The target was the transcriptional regulator MraZ from Gammaproteobacteria: MFRGATAINMDAKGRIAIPAKYRSRFHDACANQIVVTIDLFDPCLLLFPLPQWEQLETTLDTFSNTDPNQRRIKRMLLGHASEHEIDGNGRILLPPVLREYAHLEKEVLLAGQGKTFQIWNENNWHKKIEDDVAALGEGPLDTENLPDLAF

The starting design was a 77-residue minibinder: GNEDLIEQLLAKLSNGPDFDPAILSIVFLLFIGVVIGEDDDSEDARRLRRRYRALFDRDPDEFMRVARETLERLRAQ

This is the structural model for those sequences.
């Protein structure tokens, strides 16, 4: 179980180091084999141990090749997928296109999501958390207005 | 169709201990395509997308309940 947020640095070449507390888990869970792709909503990346990626891939394989929405989702997740092996120093190299998507700079935040991680620009992470806290304070009013289009 | 796929994915999310946030995000995108349409750029459509997204972000379980209920109503038509 991966939980909590860890601030890390990306070097000038685009490498990030997996925090030491997770390295044996990656070795044991996936032989250091991972996949990184884009998040569908937020300006962040998703990092999957290979077995978790393969579970998602199996689901995506059931998608229609003729439905535009299903094709777009497959293109976004599979088309940005980048396979990596965590090296002997615990590092991975993020491709430039992924760094650009997530607006990654020197200050990066690795947020645990159970069996996967998100990779964020650290400032964007803090902004997202502030927005989430504000939303919790608003209550359920928007839920009551959602059925308007269903009529 | 997408309605059937959404229901299959919602069942996966409800029955499994290994909740996958990527699957939930896929459900959201497919659902928006069904109820709003991906080509509708009207101000009303943009506003409704933001309201669904706020629900999704704030309360994913309530989003899933609303999505299932909405699809049931659309099928009854």
């Amino acid at each position: 179980m991966f939980r909590g947020a860890t601030a890390i640095n990306m070097d000038a070449k685009g490498r990030i180091a997996i925090p030491a507390k997770y390295r044996s888990r990656f070795h044991d869970a996936c032989a250091n084999q991972i996949v990184v792709t884009i998040d569908l909503f937020d300006p962040c990346l998703l990092l999957f141990p290979l077995p978790q990626w393969e579970q998602l891939e199996t689901t995506l394989d059931t998608f229609s090749n003729t439905d535009p929405n299903q094709r777009r989702i497959k293109r976004m997740l599979l088309g940005h997928a980048s396979e990596h092996e965590i090296d002997g120093n615990g590092r991975i190299l993020l491709p430039p296109v992924l760094r650009e998507y997530a607006h990654l700079e020197k200050e990066v935040l690795l947020a645990g999501q159970g069996k996967t991680f998100q990779i964020w620009n650290e400032n964007n992470w803090h902004k997202k958390i502030e927005d989430d806290v504000a939303a919790l304070g608003e209550g359920p009013l928007d839920t009551e207005n959602l059925p308007d289009l269903a009529f | 169709g997408n309605e059937d796929l959404i229901e299959q994915l919602l069942a996966k999310l409800s029955n499994g201990p290994d909740f996958d946030p990527a699957i939930l995000s896929i459900v959201f995108l497919l659902f928006i395509g069904v109820v709003i349409g991906e080509d509708d750029d009207s101000e009303d459509a943009r506003r409704l997308r933001r309201r669904y997204r706020a629900l999704f972000d704030r309360d994913p379980d309530e989003f899933m309940r609303v999505a299932r209920e909405t699809l049931e109503r659309l099928r009854a038509q």

All the structures and binding effects here were inferred by computation, not observed.

The site was a hydrophobic patch with charged edges. Binder helix 2 lay against target L56, F63, I73 and L77, and joined helix 3 around target F41. Helix 1 reached target D67 and Q70, while helix 3 met target D42, K128 and the C-terminal tail. Every mutation was made in the binder.

Consider first A22V+L48Q. In helix 2, A22 touched target L56, and in helix 3, L48 grazed target L146 and L149. Predicted binding improved. V22 reached target L46 and F48 as well as L56, while Q48 made no lasting contact. Valine probably filled hydrophobic space that alanine had left open, though neither mutation was tested alone. Both were carried forward.

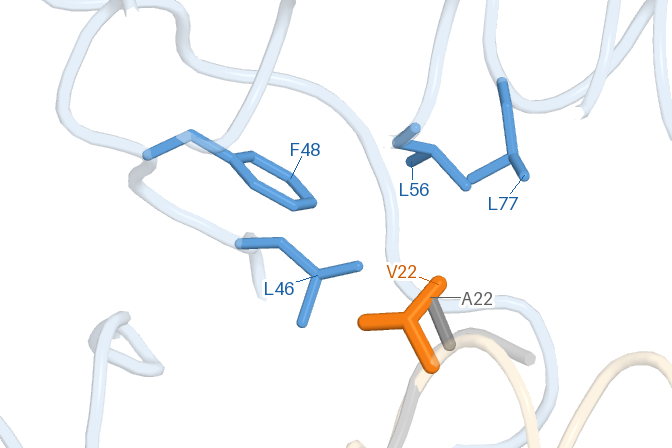
A22V with target L46, F48, L56 and L77, showing the old side chain in gray, the new in orange and target residues in blue. These views use one predicted model apiece and draw its polar contacts as dashes; a bond that most other predictions lack is treated as absent in the text.

Binding was next evaluated for P21V+I36T, both in helix 2. P21 brushed target Q113, and I36 had no steady partner. The pair badly hurt predicted binding relative to the best design so far. The binder could not be placed with confidence, so no contacts explained the loss. Proline's rigidity may have helped shape the start of the helix.

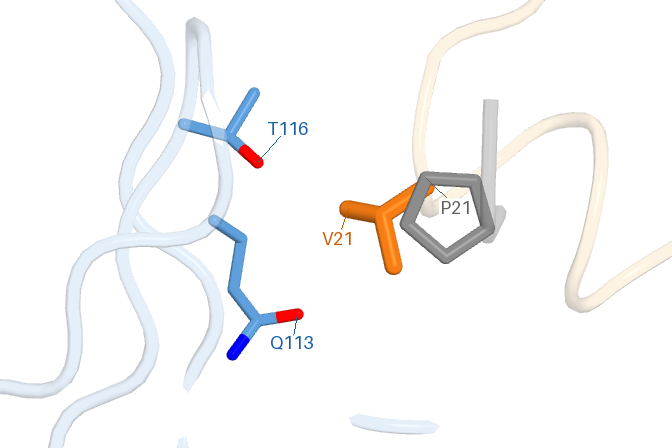
P21V with target Q113 and T116.

P21M+R51E changed that proline and a helix 3 arginine that rested on target L146. It rendered the binder less potent in the prediction. M21 still only brushed target Q113, and E51 sat near the like charge of target D142. The binder shifted, losing helix 1 contacts with target F63, D67 and Q70. Either mutation could have been responsible.

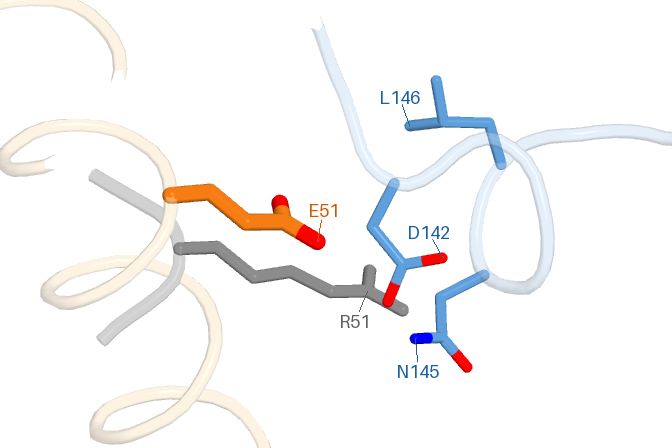
R51E with target D142, N145 and L146.

In R58Q+E62N, the helix 3 arginine had hydrogen-bonded to the backbone of target A135 and lain against L136 and L141. E62, in helix 4, skimmed target T143. Binding-wise, the mutant was predicted to be about unchanged, and it was not kept. The binder moved, Q58 only grazed target A135, and N62 found no partner, suggesting that the old contacts were dispensable.

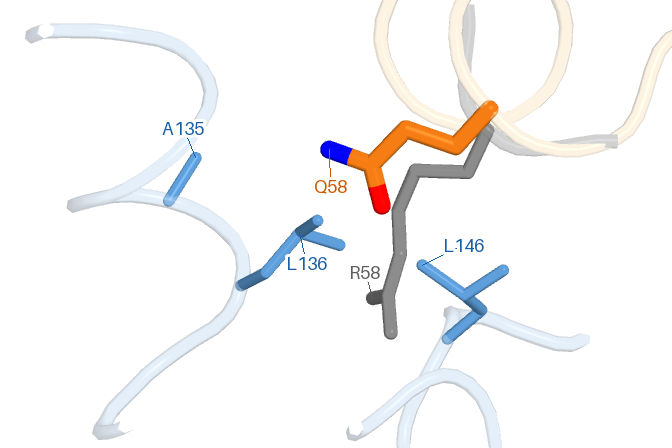
R58Q with target A135, L136 and L146, the old binder laid onto the new pose.

Now consider N2K+L30F. N2, in helix 1, hydrogen-bonded to target D67 and Q70, and L30, in helix 2, sat against target N69 and I73. Predicted binding worsened greatly. K2 lost those hydrogen bonds, and although F30 met target F63, Q70 and I73, salt bridges to target K115 and K128 disappeared. The long lysine may have suited its polar site poorly, or the ring may have disturbed the fit.

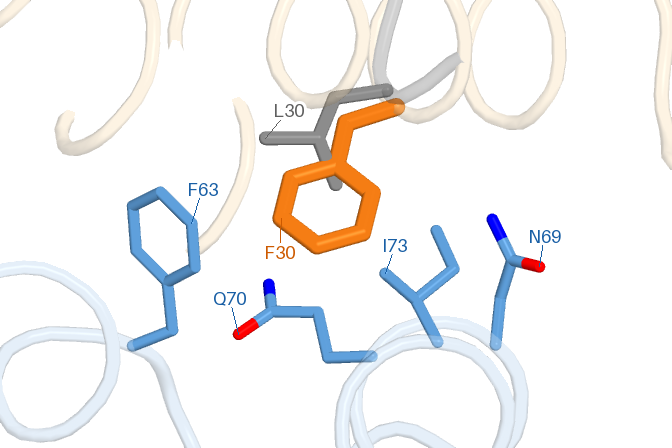
L30F with target F63, N69, Q70 and I73.

Binding was then evaluated for V35L+R51Q. V35, in helix 2, grazed target L149, and R51 rested on target L146. The pair made little predicted difference and was set aside. Q51 hydrogen-bonded to target D142 and touched L141 and L146, but L35 made no steady contact and binder R58 left target L136. New bonds along the tail apparently brought no net gain.

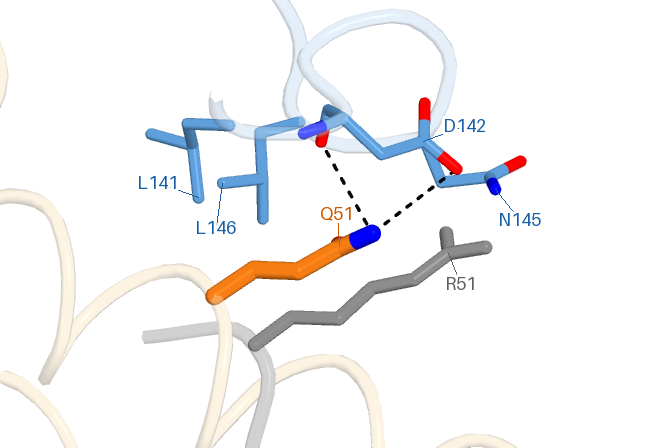
R51Q with target L141, D142, N145 and L146.

V22Y+E38W put aromatic rings at two sites. V22 nestled against target L46, F48 and L56, while E38, in the loop after helix 2, hydrogen-bonded to target N69 and formed a salt bridge with R72. The binder became less potent in the model. Y22 lost target L56, and W38 lay against target N69, R72 and I73 without the polar bonds. Added bulk seemed a poor substitute for fit and charge pairing.

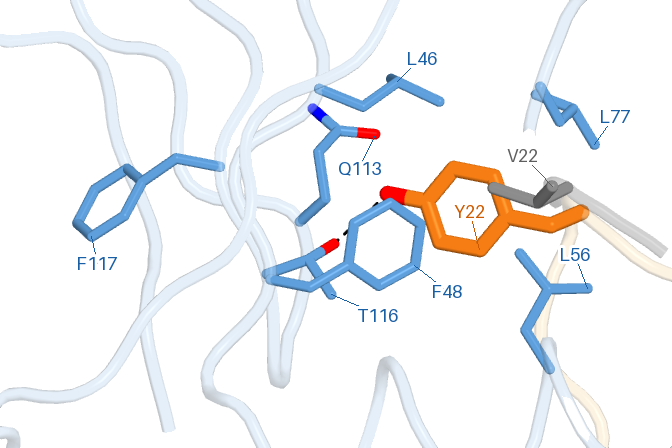
V22Y with target L46, F48, L56, L77, Q113, T116 and F117.

D57K+T70A reversed a helix 3 charge that paired with target K128 near D132, and trimmed a helix 4 threonine with no steady partner. Binding-wise, this mutant was predicted to be impaired. K57 paired with target D42 instead, and A70 stayed out of contact. The new salt bridge probably did not make up for the old one.

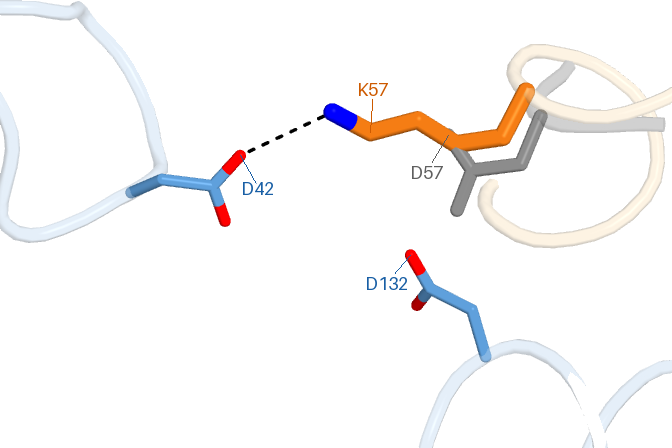
D57K with target D42 and D132, the old binder laid onto the new pose.

Take Y52Q+D57G, both in helix 3. Y52 lightly touched target L146 and P147, and D57 paired with target K128. Computed binding worsened. Q52 only skimmed target F151, and G57 had no partner. Losing the salt bridge may have mattered, as may glycine's tendency to loosen a helix.

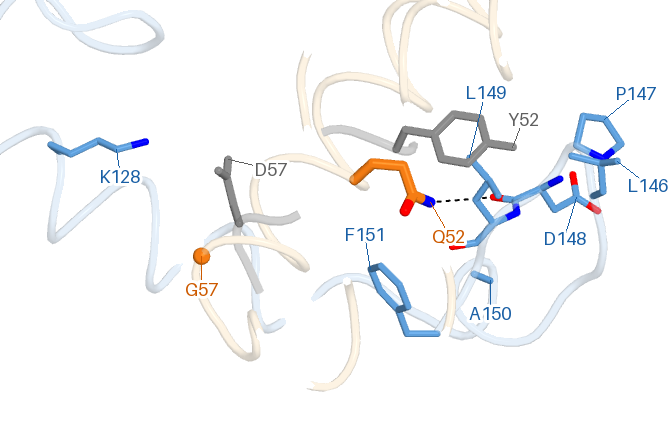
Y52Q+D57G with target K128 and the tail from L146 to F151.

Binding was also evaluated for Q48W+L55I in helix 3, where Q48 had no steady contact and L55 leaned on target L141. The pair neither clearly helped nor hurt predicted binding, and it was dropped. W48 covered target L146 and L149, and I55 added L146. The tail may have been too flexible to reward extra hydrophobic contact.

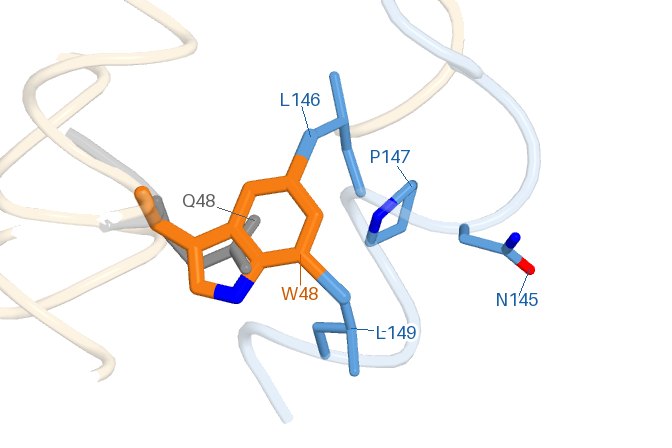
Q48W with target N145, L146, P147 and L149.

F28H+F56H replaced two binder phenylalanines, in helices 2 and 3, that both pressed against target F41. It rendered the binder more potent in the prediction, and both mutations were kept. The histidines still met target F41, while binder L55 lost target L141, so the contacts did not explain the gain. Smaller, more polar rings perhaps suited a partly exposed site.

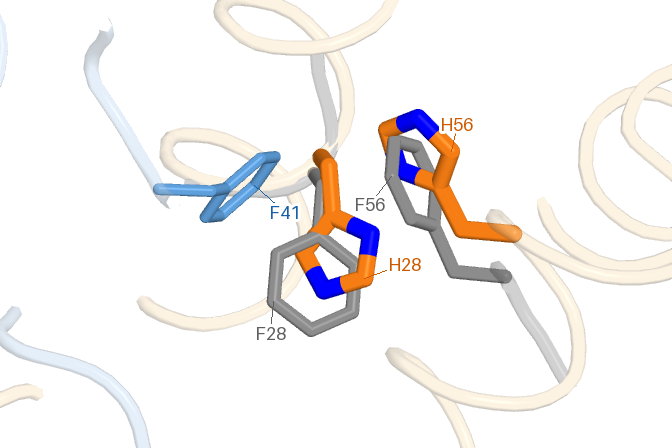
F28H+F56H with target F41.

E38K+R53E reversed two charges. E38 paired with target R72, while R53, in helix 3, lay on target F41 and paired with D42, close to K128. Predicted binding was impaired compared with the histidine-bearing design. K38 lost its partners, and E53 paired with target K128 but sat near the negative D42. The binder shifted, and its S25 and H56 left target F41. The original charges probably helped hold it in place.

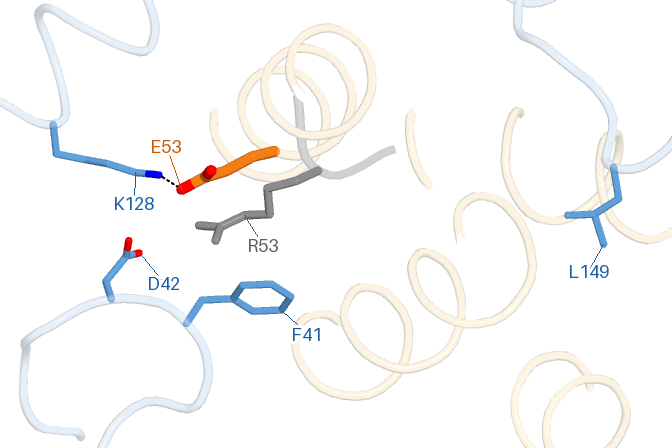
R53E with target F41, D42, K128 and L149.

Consider V22F+E38R+R50I+D57L. V22 sat against target L46, F48 and L56, E38 and D57 paired with target R72 and K128, and R50, in helix 3, grazed target L146. Predicted binding fell sharply, and no reliable placement emerged. Crowding at position 22 and the removal of both acids were plausible causes, but could not be separated.

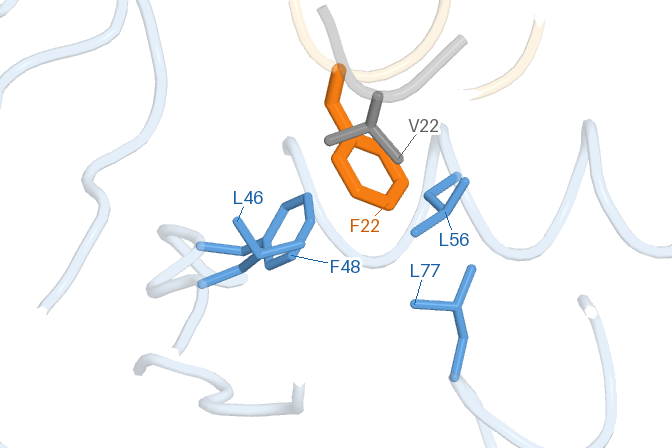
V22F with target L46, F48, L56 and L77.

Binding was evaluated for P21M+H56F, in which P21 had brushed target Q113 and H56 had lain against target F41. The pair hurt predicted binding. M21 settled onto target Q113, but the binder shifted and the restored F56 had no steady contact. Either the lost proline or the larger ring might have moved it.

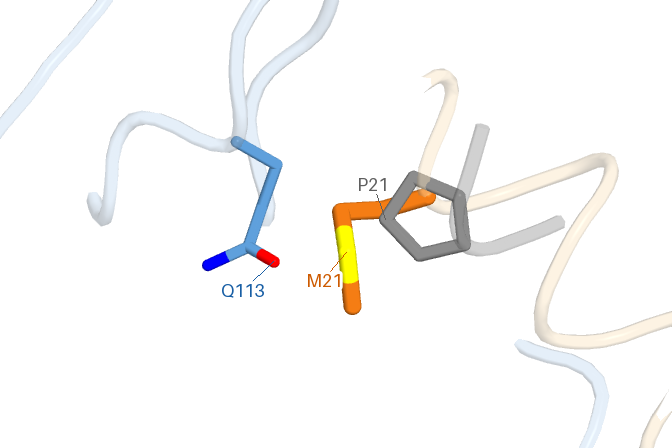
P21M with target Q113.

Next came P17Q+S25F+R51N+D57S. P17, in the loop before helix 2, grazed target K115, and S25, within that helix, touched target L40 and F41. R51 now had no steady partner, and D57 paired with target K128. The mutant was predicted to be far less potent. Q17 lost contact, N51 and S57 only skimmed the target, and F25 met target L46 and F151. The binder shifted, losing its V22, I26 and H56 contacts with target F48, I73 and F41, respectively. The new ring may have pried helix 2 out of position.

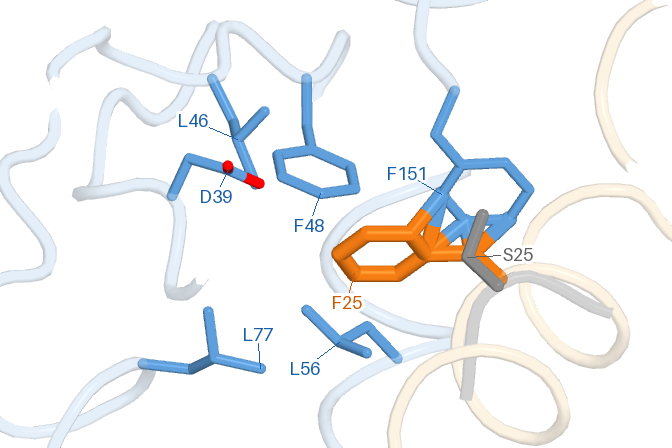
S25F with target D39, L46, F48, L56, L77 and F151, the old binder laid onto the new pose.

In K12E+P21M, the helix 1 lysine had lightly touched target T59, and the proline target Q113. Binding-wise, the prediction was worse. Both new residues kept those faint contacts, but the binder shifted and helix 1 lost its hydrogen bonds to target D67 and Q70. With three different partners, P21M had now accompanied a shift and a predicted loss, which pointed toward the proline's importance.

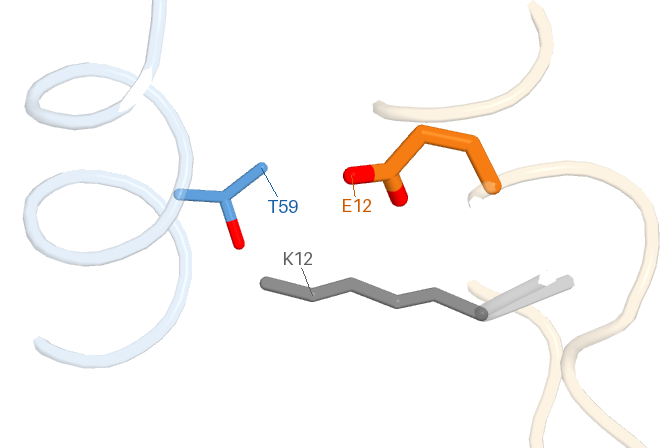
K12E with target T59.

Consider N2S+S25K+R51E+L74V. N2 hydrogen-bonded to target D67 and Q70, and S25 touched target L40 and F41. Neither R51 nor L74, in helix 4, had a steady partner. Predicted binding improved, and all four mutations were kept. S2 preserved the hydrogen bonds, E51 rested on target L146, and V74 stayed out of contact. K25 retained target L40 and F41 and added a salt bridge to D39. Lysine, with its greasy stem and charged tip, plausibly suited this spot, though it was not tested alone. R51E had also appeared in a weaker mutant, so its own effect remained uncertain.

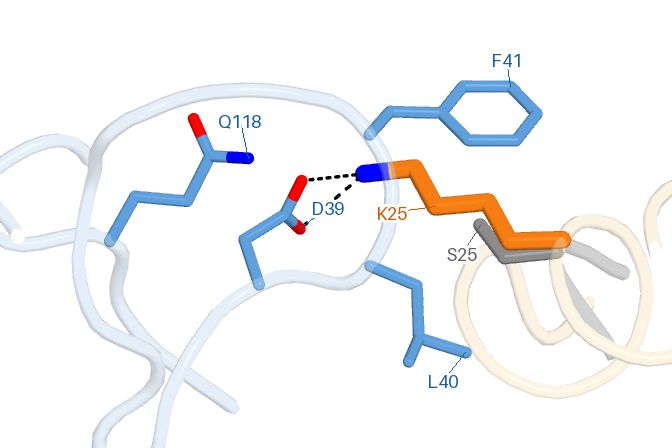
S25K with target D39, L40, F41 and Q118.

That mutant was the best overall, with a confidently modelled interface and far better predicted binding than the start. It carried N2S+A22V+S25K+F28H+L48Q+R51E+F56H+L74V: GSEDLIEQLLAKLSNGPDFDPVILKIVHLLFIGVVIGEDDDSEDARRQRREYRALHDRDPDEFMRVARETLERVRAQ

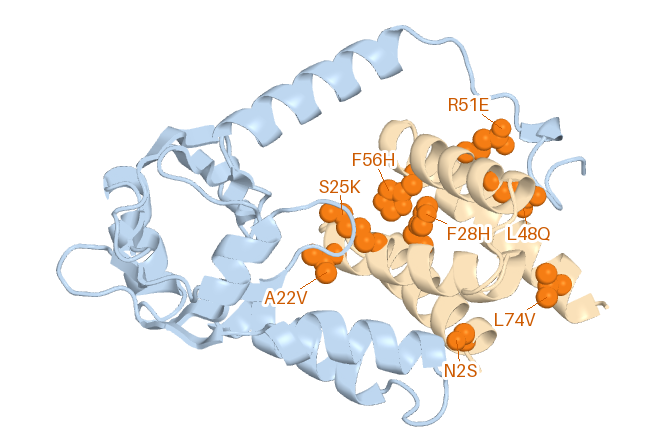
The final complex, with the target in pale blue, the binder in pale orange and side chains that differ from the start as orange spheres.

Although mutations always came in groups, the predictions favored a consistent pattern. Aliphatic binder residues V22, I26, L29 and L30 covered the hydrophobic patch, including target F48, L56, F63, I73 and L77, with binder L5 also meeting target F63. Histidines at binder positions 28 and 56 were preferred as a pair around target F41. At the edges, the favored design placed a small hydrogen-bonding residue at position 2 for target D67 and Q70, and matched charges: binder K25 with target D39, binder R53 with target D42, binder D57 with target K128, and binder D18 with target K115.

The predictions disfavored mutants with aromatic rings at binder positions 22, 25 or 30, and those that replaced P21, E38, R53 or D57, although E38 was not among the final contacts. Extra contact with the target's tail brought little predicted benefit by itself.